# Substitutions in an antibody Fv directed at a Polyangium XRE family transcriptional regulator

Target: MSEHDQDHDKTPDSLPPVLSTEQADRVRRALAPVVASRGLWQMADAIGYAPMYVQAFLRGQLACTLHFATCVAHALDVDLDALVRGGGP

Starting Fv: VH: QVQLVQSGAEVKKPGASVKVSCKGSGYTFTDLTRHWVRQAPGQRLEWIGEIWVDQGVTKYNQKFKGRVTLTVDISASTAYMELSSLRSEDTAVYYCARFPVRSRRGDYKQIWGQGTLVTVSS VL: DVVMTQSPLSLPVTPGEPASISCRSSQSLLDEDGDSFLNWYLQKPGQSPQLLIYGVSRRASGVPDRFSGSGSGTDFTLKISRVEAEDVGVYYCMQWEHVPYTFGQGTKVEIK

In silico complex, binder last:
Amino acid sequence: MSEHDQDHDKTPDSLPPVLSTEQADRVRRALAPVVASRGLWQMADAIGYAPMYVQAFLRGQLACTLHFATCVAHALDVDLDALVRGGGP
Amino acid sequence: QVQLVQSGAEVKKPGASVKVSCKGSGYTFTDLTRHWVRQAPGQRLEWIGEIWVDQGVTKYNQKFKGRVTLTVDISASTAYMELSSLRSEDTAVYYCARFPVRSRRGDYKQIWGQGTLVTVSS
Amino acid sequence: DVVMTQSPLSLPVTPGEPASISCRSSQSLLDEDGDSFLNWYLQKPGQSPQLLIYGVSRRASGVPDRFSGSGSGTDFTLKISRVEAEDVGVYYCMQWEHVPYTFGQGTKVEIK
Repeated sequence: MSEHDQDHDKTPDSLPPVLSTEQADRVRRALAPVVASRGLWQMADAIGYAPMYVQAFLRGQLACTLHFATCVAHALDVDLDALVRGGGP
Repeated sequence: QVQLVQSGAEVKKPGASVKVSCKGSGYTFTDLTRHWVRQAPGQRLEWIGEIWVDQGVTKYNQKFKGRVTLTVDISASTAYMELSSLRSEDTAVYYCARFPVRSRRGDYKQIWGQGTLVTVSS
Repeated sequence: DVVMTQSPLSLPVTPGEPASISCRSSQSLLDEDGDSFLNWYLQKPGQSPQLLIYGVSRRASGVPDRFSGSGSGTDFTLKISRVEAEDVGVYYCMQWEHVPYTFGQGTKVEIK
């Protein structure tokens, strides 16, 4: 055990729940055309996330947290389960 | 309300490392992105990197990649920047900044820490 | 890296006069959606930077409407319609379309 493992000041990152990469890709595919048509700033406002965050997500640079996916579903007025599974209930 | 308080000034010798802390308060640490920016005396601002707290994802300015590490301690609401192999040209004021991950009706307030002077001299 | 070039670098003004600061990028700042990722900051003497304008033209919360931004692609302008004594400091443009994010040299605005 390293001395860093014994030092309780060394803490690994504690991250919020994220979706699978497949689910994240489905959210990205659903969101991208709407952002392209309505604009990044307007969609970021509707989702409740900063434009930089939404753009980074669309570019594949971020995982998809459950909270983010929920906010996207609300902004698109779709069911969360349908959004992450693709194609329907 | 969110506030960012940074650790105090540091004096280091070349080749040493420095770790600057940036403690947030006011609310949800995970809904914020932390950016680190420095300013050498009389020089322009220089972006060092960012950490997306809800992801644990970092991006670095390649100028500093290999010498800089950005981390967070969520339970302590604190972000850290560690810069190693210090040189005299690393003498600067180091700022942390909160860029919002989430916005309330388009409110994109940025909060900046007070700055930490790091002086590197022999 | 994207080079950001400000003009002028020094701008003495009389209170009540307008001021205009130019910022030019070496690469287009347009994203996939036609938005430009350009911010303006003010650093008052002895203080941390503060955001004035984001996304070219959007005023940050609490910023007076005498500040306005315009431009697209590679050419951007910050205007102050009537400079006040509290507006002194160094103004920076910053691009955040391309990593690493980069700042201009700064424009020092001071009362003459």

The target sequence came from a Polyangium XRE family transcriptional regulator. The site spanned mainly the helices and loops from target Leu40 to His67. The heavy chain covered target Tyr49, Tyr53 and Leu62, while the light chain faced target Trp41, Gln55 and Arg59. Residues were numbered sequentially along each chain, not by an antibody scheme. All structures, and the effect of each substitution on binding, were computed rather than measured.

## Step 1: heavy Glu50→Asp

Heavy Glu50→Asp left computed binding about the same and was not kept. This CDR-H2 glutamate only grazed target Met52, and the shorter aspartate made no consistent contact, so there was apparently little to lose.

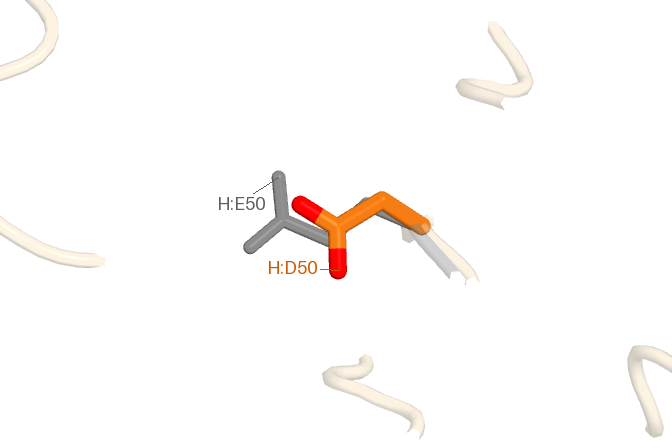
Heavy Glu50→Asp, with the old binder overlaid on the new pose, the old side chain gray and the new orange; target residues, otherwise blue, are too distant to appear. Dashes in these pictures mark polar contacts in a single prediction; the discussion ignores those that don't recur across predictions.

## Step 2: heavy Ser103→His + light Arg58→Trp

Heavy Ser103→His + light Arg58→Trp ranked level with the start, which was retained. In CDR-H3, histidine preserved the backbone hydrogen bond to target Gly48 and added packing against Tyr49, Ala50 and Pro51. In CDR-L2, tryptophan lay against target Trp41, as arginine had. The extra contacts brought no net predicted gain.

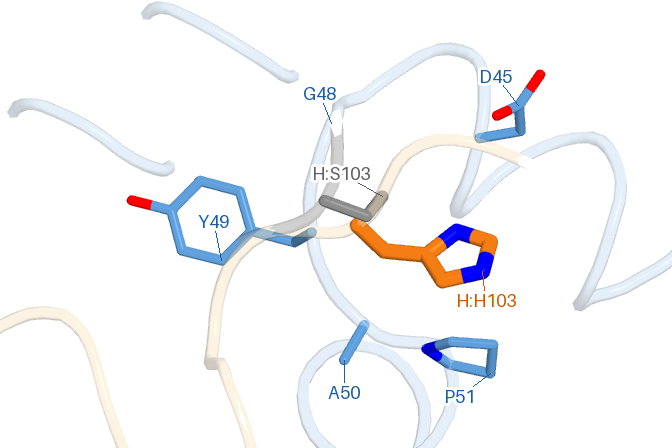
Heavy Ser103→His with target Asp45, Gly48, Tyr49, Ala50 and Pro51.

## Step 3: light Glu32→Tyr

Light Glu32→Tyr gave a comparable predicted binder and was set aside. This CDR-L1 position exchanged a salt bridge with target Arg59 for packing against target Val35 and Leu58. The hydrophobic contact may have roughly compensated for the lost charge pair.

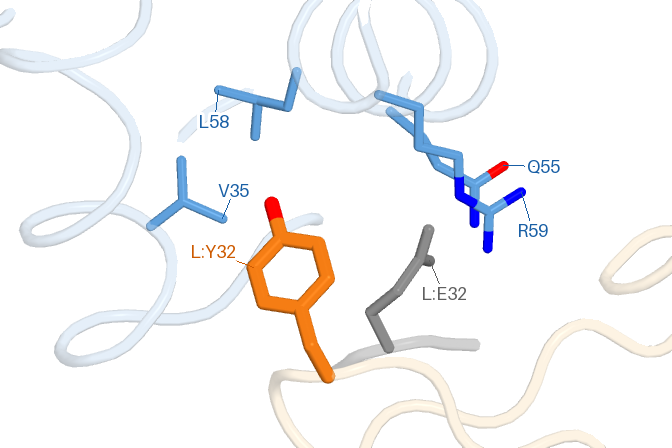
Light Glu32→Tyr with target Val35, Gln55, Leu58 and Arg59.

## Step 4: heavy Tyr108→Phe + light Glu32→Leu

Computed binding held steady with heavy Tyr108→Phe + light Glu32→Leu, and the start remained the best design so far. Lacking the hydroxyl, the CDR-H3 ring lost its hydrogen bond to target Asp45 but rested against Tyr49 and Ala50. Leucine gave up the salt bridge to target Arg59 and found no lasting partner. Neither polar interaction therefore seemed essential.

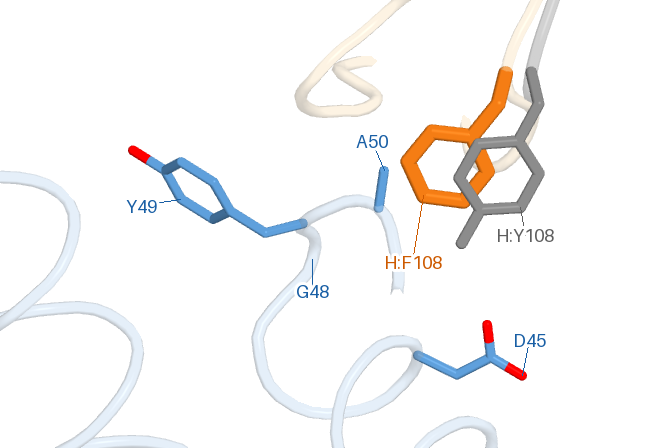
Heavy Tyr108→Phe, the old binder overlaid on the new pose, with target Asp45, Gly48, Tyr49 and Ala50.

## Step 5: heavy Gln55→Asp

Heavy Gln55→Asp was predicted to impair binding severely and was rejected. The CDR-H2 glutamine had hydrogen-bonded to target Tyr53 and the Ala63 backbone while lying against Leu62 and Ala63. The variant could not be placed reliably on the target, leaving its contacts unknown. Aspartate is shorter, charged and lacks an amide donor, so it plausibly could not maintain that network.

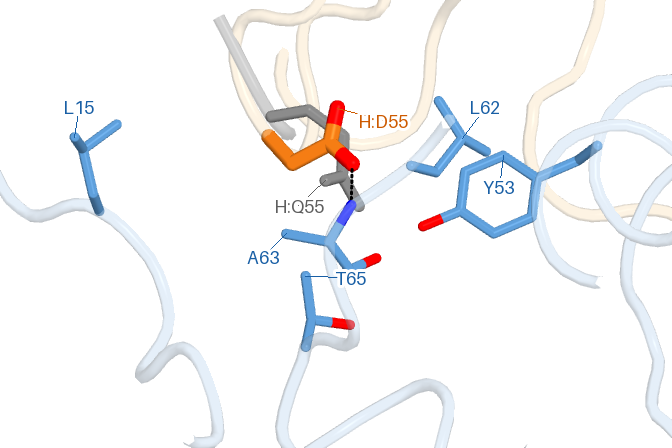
Heavy Gln55→Asp with target Leu15, Tyr53, Leu62, Ala63 and Thr65.

## Step 6: heavy Gln55→Thr + heavy Tyr108→Trp

Heavy Gln55→Thr + heavy Tyr108→Trp ranked worse than the start and was dropped. The modelled complex was too uncertain to assign new contacts. Threonine may have been too short to bridge target Tyr53 and Ala63, but the tyrosine that met target Asp45, Ala50 and Pro51 was also replaced, and this step did not separate the effects.

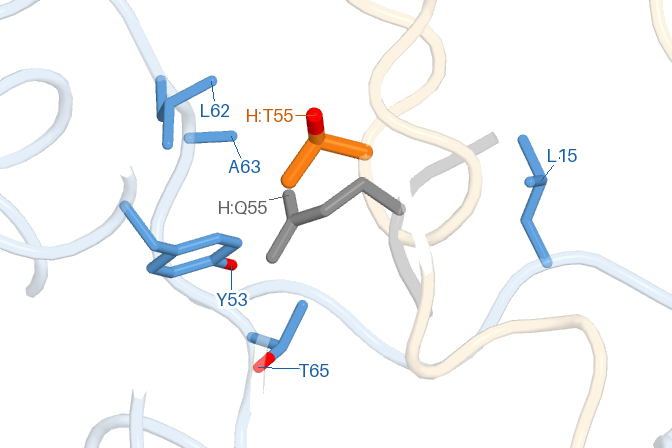
Heavy Gln55→Thr with target Leu15, Tyr53, Leu62, Ala63 and Thr65.

## Step 7: heavy Ser103→Thr + heavy Tyr108→Trp

Heavy Ser103→Thr + heavy Tyr108→Trp was predicted to be about neutral and was not adopted. Threonine retained the backbone hydrogen bond to target Gly48. Tryptophan covered target Ala50 and Pro51 as tyrosine had, without the bond to Asp45. Its tolerance here suggested that losing heavy Gln55 was the likelier problem in step 6.

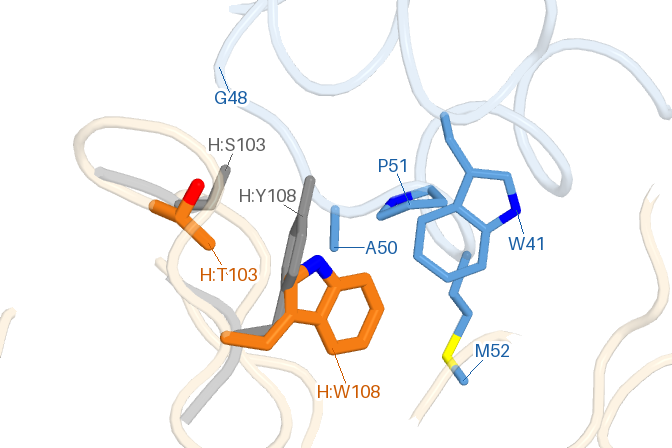
Heavy Ser103→Thr + heavy Tyr108→Trp, the old binder overlaid on the new pose, with target Trp41, Gly48, Ala50, Pro51 and Met52.

## Step 8: light Asp33→Tyr

Light Asp33→Tyr produced a far better predicted binder, which became the best design so far. The CDR-L1 aspartate had only skimmed target Val35 and Ala36, whereas tyrosine settled against both and reached Leu40 and Leu58. Such a nonpolar patch offers little to a carboxylate, and covering it with an aromatic ring probably explained the gain. Elsewhere, light Trp96 lost contact with target Trp41.

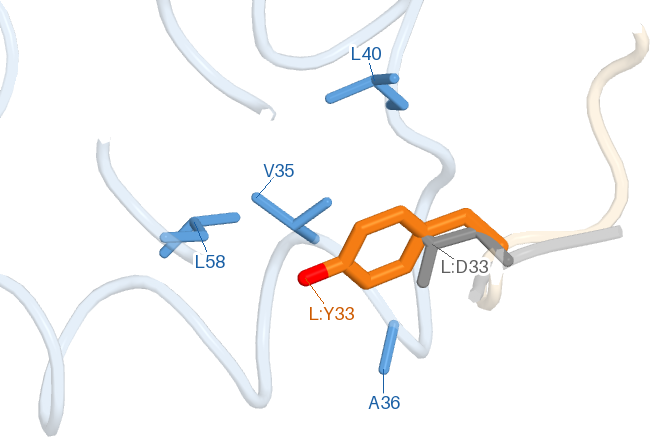
Light Asp33→Tyr with target Val35, Ala36, Leu40 and Leu58.

## Step 9: light Asp31→Asn + light Trp96→Leu

With light Asp31→Asn + light Trp96→Leu, computed binding went up, and both were carried forward. Aspartate had hydrogen-bonded to target Gln55, while asparagine merely brushed Leu40, Gln55 and Arg59. In CDR-L3, leucine kept tryptophan's contact with target Met52. Light Phe37 gained packing that included target Pro51 and Met52, although heavy Trp52 lost target Met52 and light Tyr33 lost target Leu58. The smaller leucine may have made room for light Phe37, but neither substitution was tested alone.

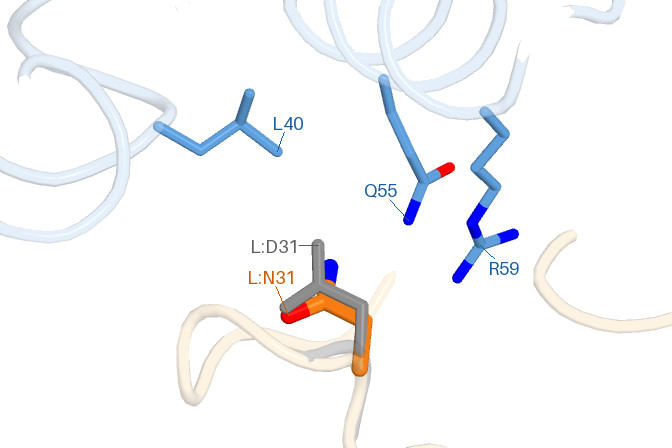
Light Asp31→Asn with target Leu40, Gln55 and Arg59.

## Step 10: heavy Val101→Asp + light Phe37→Leu

Heavy Val101→Asp + light Phe37→Leu was predicted to destabilize the complex greatly and was discarded. The CDR-L1 phenylalanine had spanned target Leu40, Trp41, Pro51, Met52 and Gln55; leucine reached only Trp41. In CDR-H3, aspartate preserved the backbone bond to target Ala50 and the contact with Tyr53, but lost Tyr49. Both reduced packing and a charge placed against an aromatic surface could have contributed.

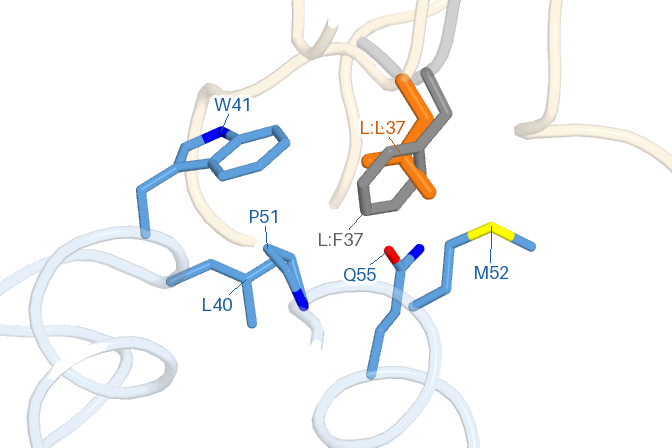
Light Phe37→Leu with target Leu40, Trp41, Pro51, Met52 and Gln55.

## Step 11: heavy Arg102→Lys + light Tyr33→Ile

Heavy Arg102→Lys + light Tyr33→Ile gave a poorer predicted binder, so the step 9 design stood. The CDR-H3 arginine had hydrogen-bonded to the target Gly48 backbone and leaned on Tyr49, whereas lysine scarcely reached Gly48. Isoleucine kept target Val35 and Leu40 but lost Ala36, and light Glu97 lost a hydrogen bond to target Gln55. The flat guanidinium group, the aromatic ring or both may have fitted better than their replacements.

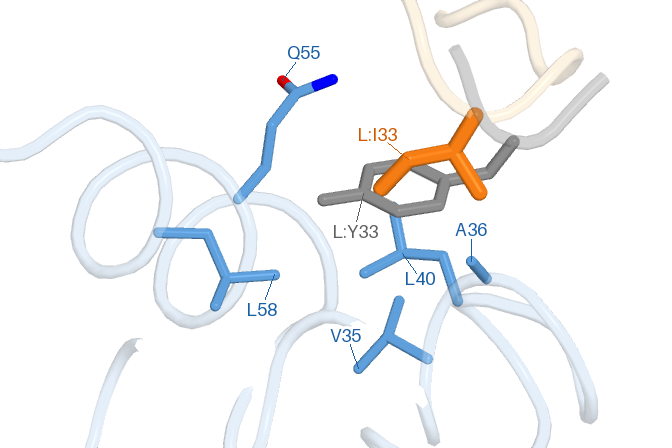
Light Tyr33→Ile with target Val35, Ala36, Leu40, Gln55 and Leu58.

## Step 12: heavy Arg34→Ile + heavy Gly56→Arg

Heavy Arg34→Ile + heavy Gly56→Arg was predicted to improve binding and became the best design so far. In CDR-H2, arginine packed against target Leu15, which glycine had hardly reached; its long aliphatic stem can suit a nonpolar neighbour. Heavy Arg102 also gained contact with target His67, and heavy Tyr108 hydrogen-bonded to the target Tyr49 backbone. Heavy position 34, in CDR-H1, had no persistent target contact with either residue, though an indirect contribution remained possible.

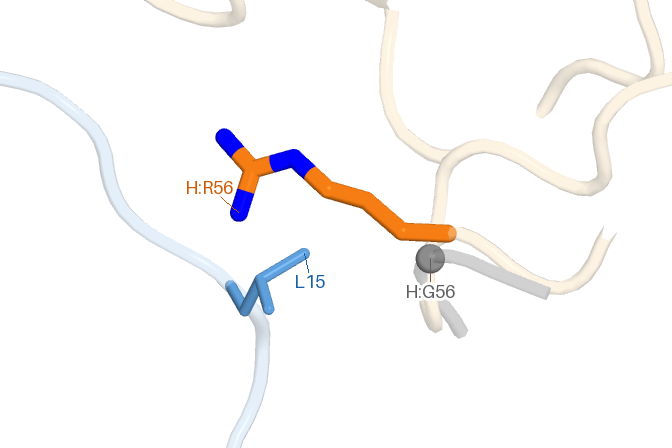
Heavy Gly56→Arg with target Leu15.

## Step 13: heavy Ser103→Val + light Arg58→Lys

Heavy Ser103→Val + light Arg58→Lys ranked alongside the best design so far and was not retained. Serine by now had only marginal contact with target Gly48; valine restored the backbone bond and met Ala50. Lysine took over arginine's packing against target Trp41. Heavy Tyr108 gained target Trp41 but lost its bond to Tyr49, so small changes may have cancelled.

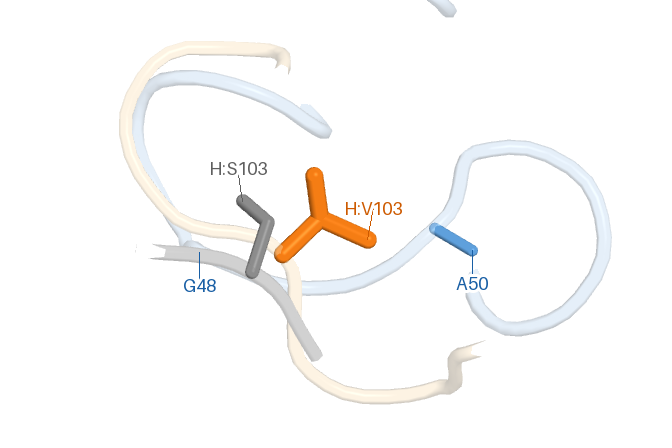
Heavy Ser103→Val with target Gly48 and Ala50.

## Step 14: heavy Ser103→Gln + light Tyr101→Gly

After heavy Ser103→Gln + light Tyr101→Gly, computed binding went down, and neither was kept. Glutamine, like valine, made the backbone bond to target Gly48 and touched Ala50. Glycine removed the CDR-L3 ring that had rested on target Met52, while heavy Tyr108 lost its bond to target Tyr49 and its contact with Ala50. Given the tolerance at heavy position 103, the missing ring was the likelier cause, though it was not isolated.

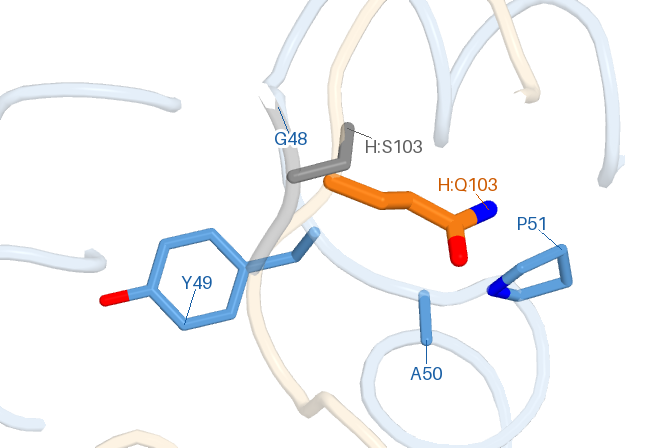
Heavy Ser103→Gln with target Gly48, Tyr49, Ala50 and Pro51.

## Step 15: light Glu97→Arg

Light Glu97→Arg ranked worse and was rejected. The CDR-L3 glutamate had formed a salt bridge with target Arg59 and a hydrogen bond with Gln55. Arginine lost both and brought a positive charge near target Arg59, probably adding repulsion.

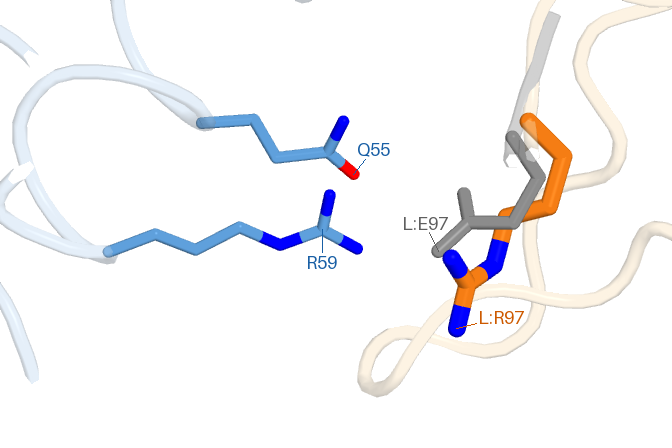
Light Glu97→Arg with target Gln55 and Arg59.

## The resulting design and the target's preferences

The step 12 design was best overall and a far better predicted binder than the start. It carried heavy Arg34→Ile + heavy Gly56→Arg + light Asp31→Asn + light Asp33→Tyr + light Trp96→Leu.

Final Fv: VH: QVQLVQSGAEVKKPGASVKVSCKGSGYTFTDLTIHWVRQAPGQRLEWIGEIWVDQRVTKYNQKFKGRVTLTVDISASTAYMELSSLRSEDTAVYYCARFPVRSRRGDYKQIWGQGTLVTVSS VL: DVVMTQSPLSLPVTPGEPASISCRSSQSLLNEYGDSFLNWYLQKPGQSPQLLIYGVSRRASGVPDRFSGSGSGTDFTLKISRVEAEDVGVYYCMQLEHVPYTFGQGTKVEIK

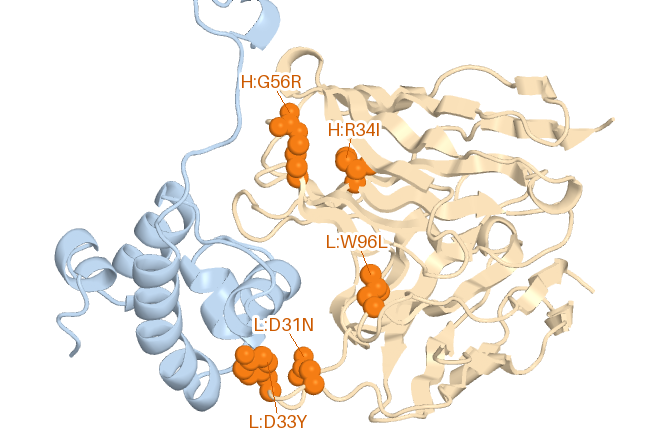
The final complex, with the target pale blue, the binder pale orange and side chains that differ from the start as orange spheres.

The predictions favored aromatic cover for the target's nonpolar surfaces, most clearly light Tyr33 over target Val35 and Leu40. Paired substitutions gave less direct support to light Phe37 around target Trp41, light Leu96 and Tyr101 at target Met52, heavy Val101 and Arg102 near target Tyr53 and Tyr49, and heavy Arg56 at target Leu15. Among polar groups, they favored the long amide of heavy Gln55 between target Tyr53 and Ala63, and the acid of light Glu97 opposite target Arg59.

Heavy position 103 and light positions 32 and 58 tolerated varied side chains, and heavy position 108 accepted other aromatics. The predictions argued against shortening heavy Gln55, shrinking light Tyr33, Phe37 or Tyr101, setting carboxylates against nonpolar patches, and placing a positive charge beside target Arg59.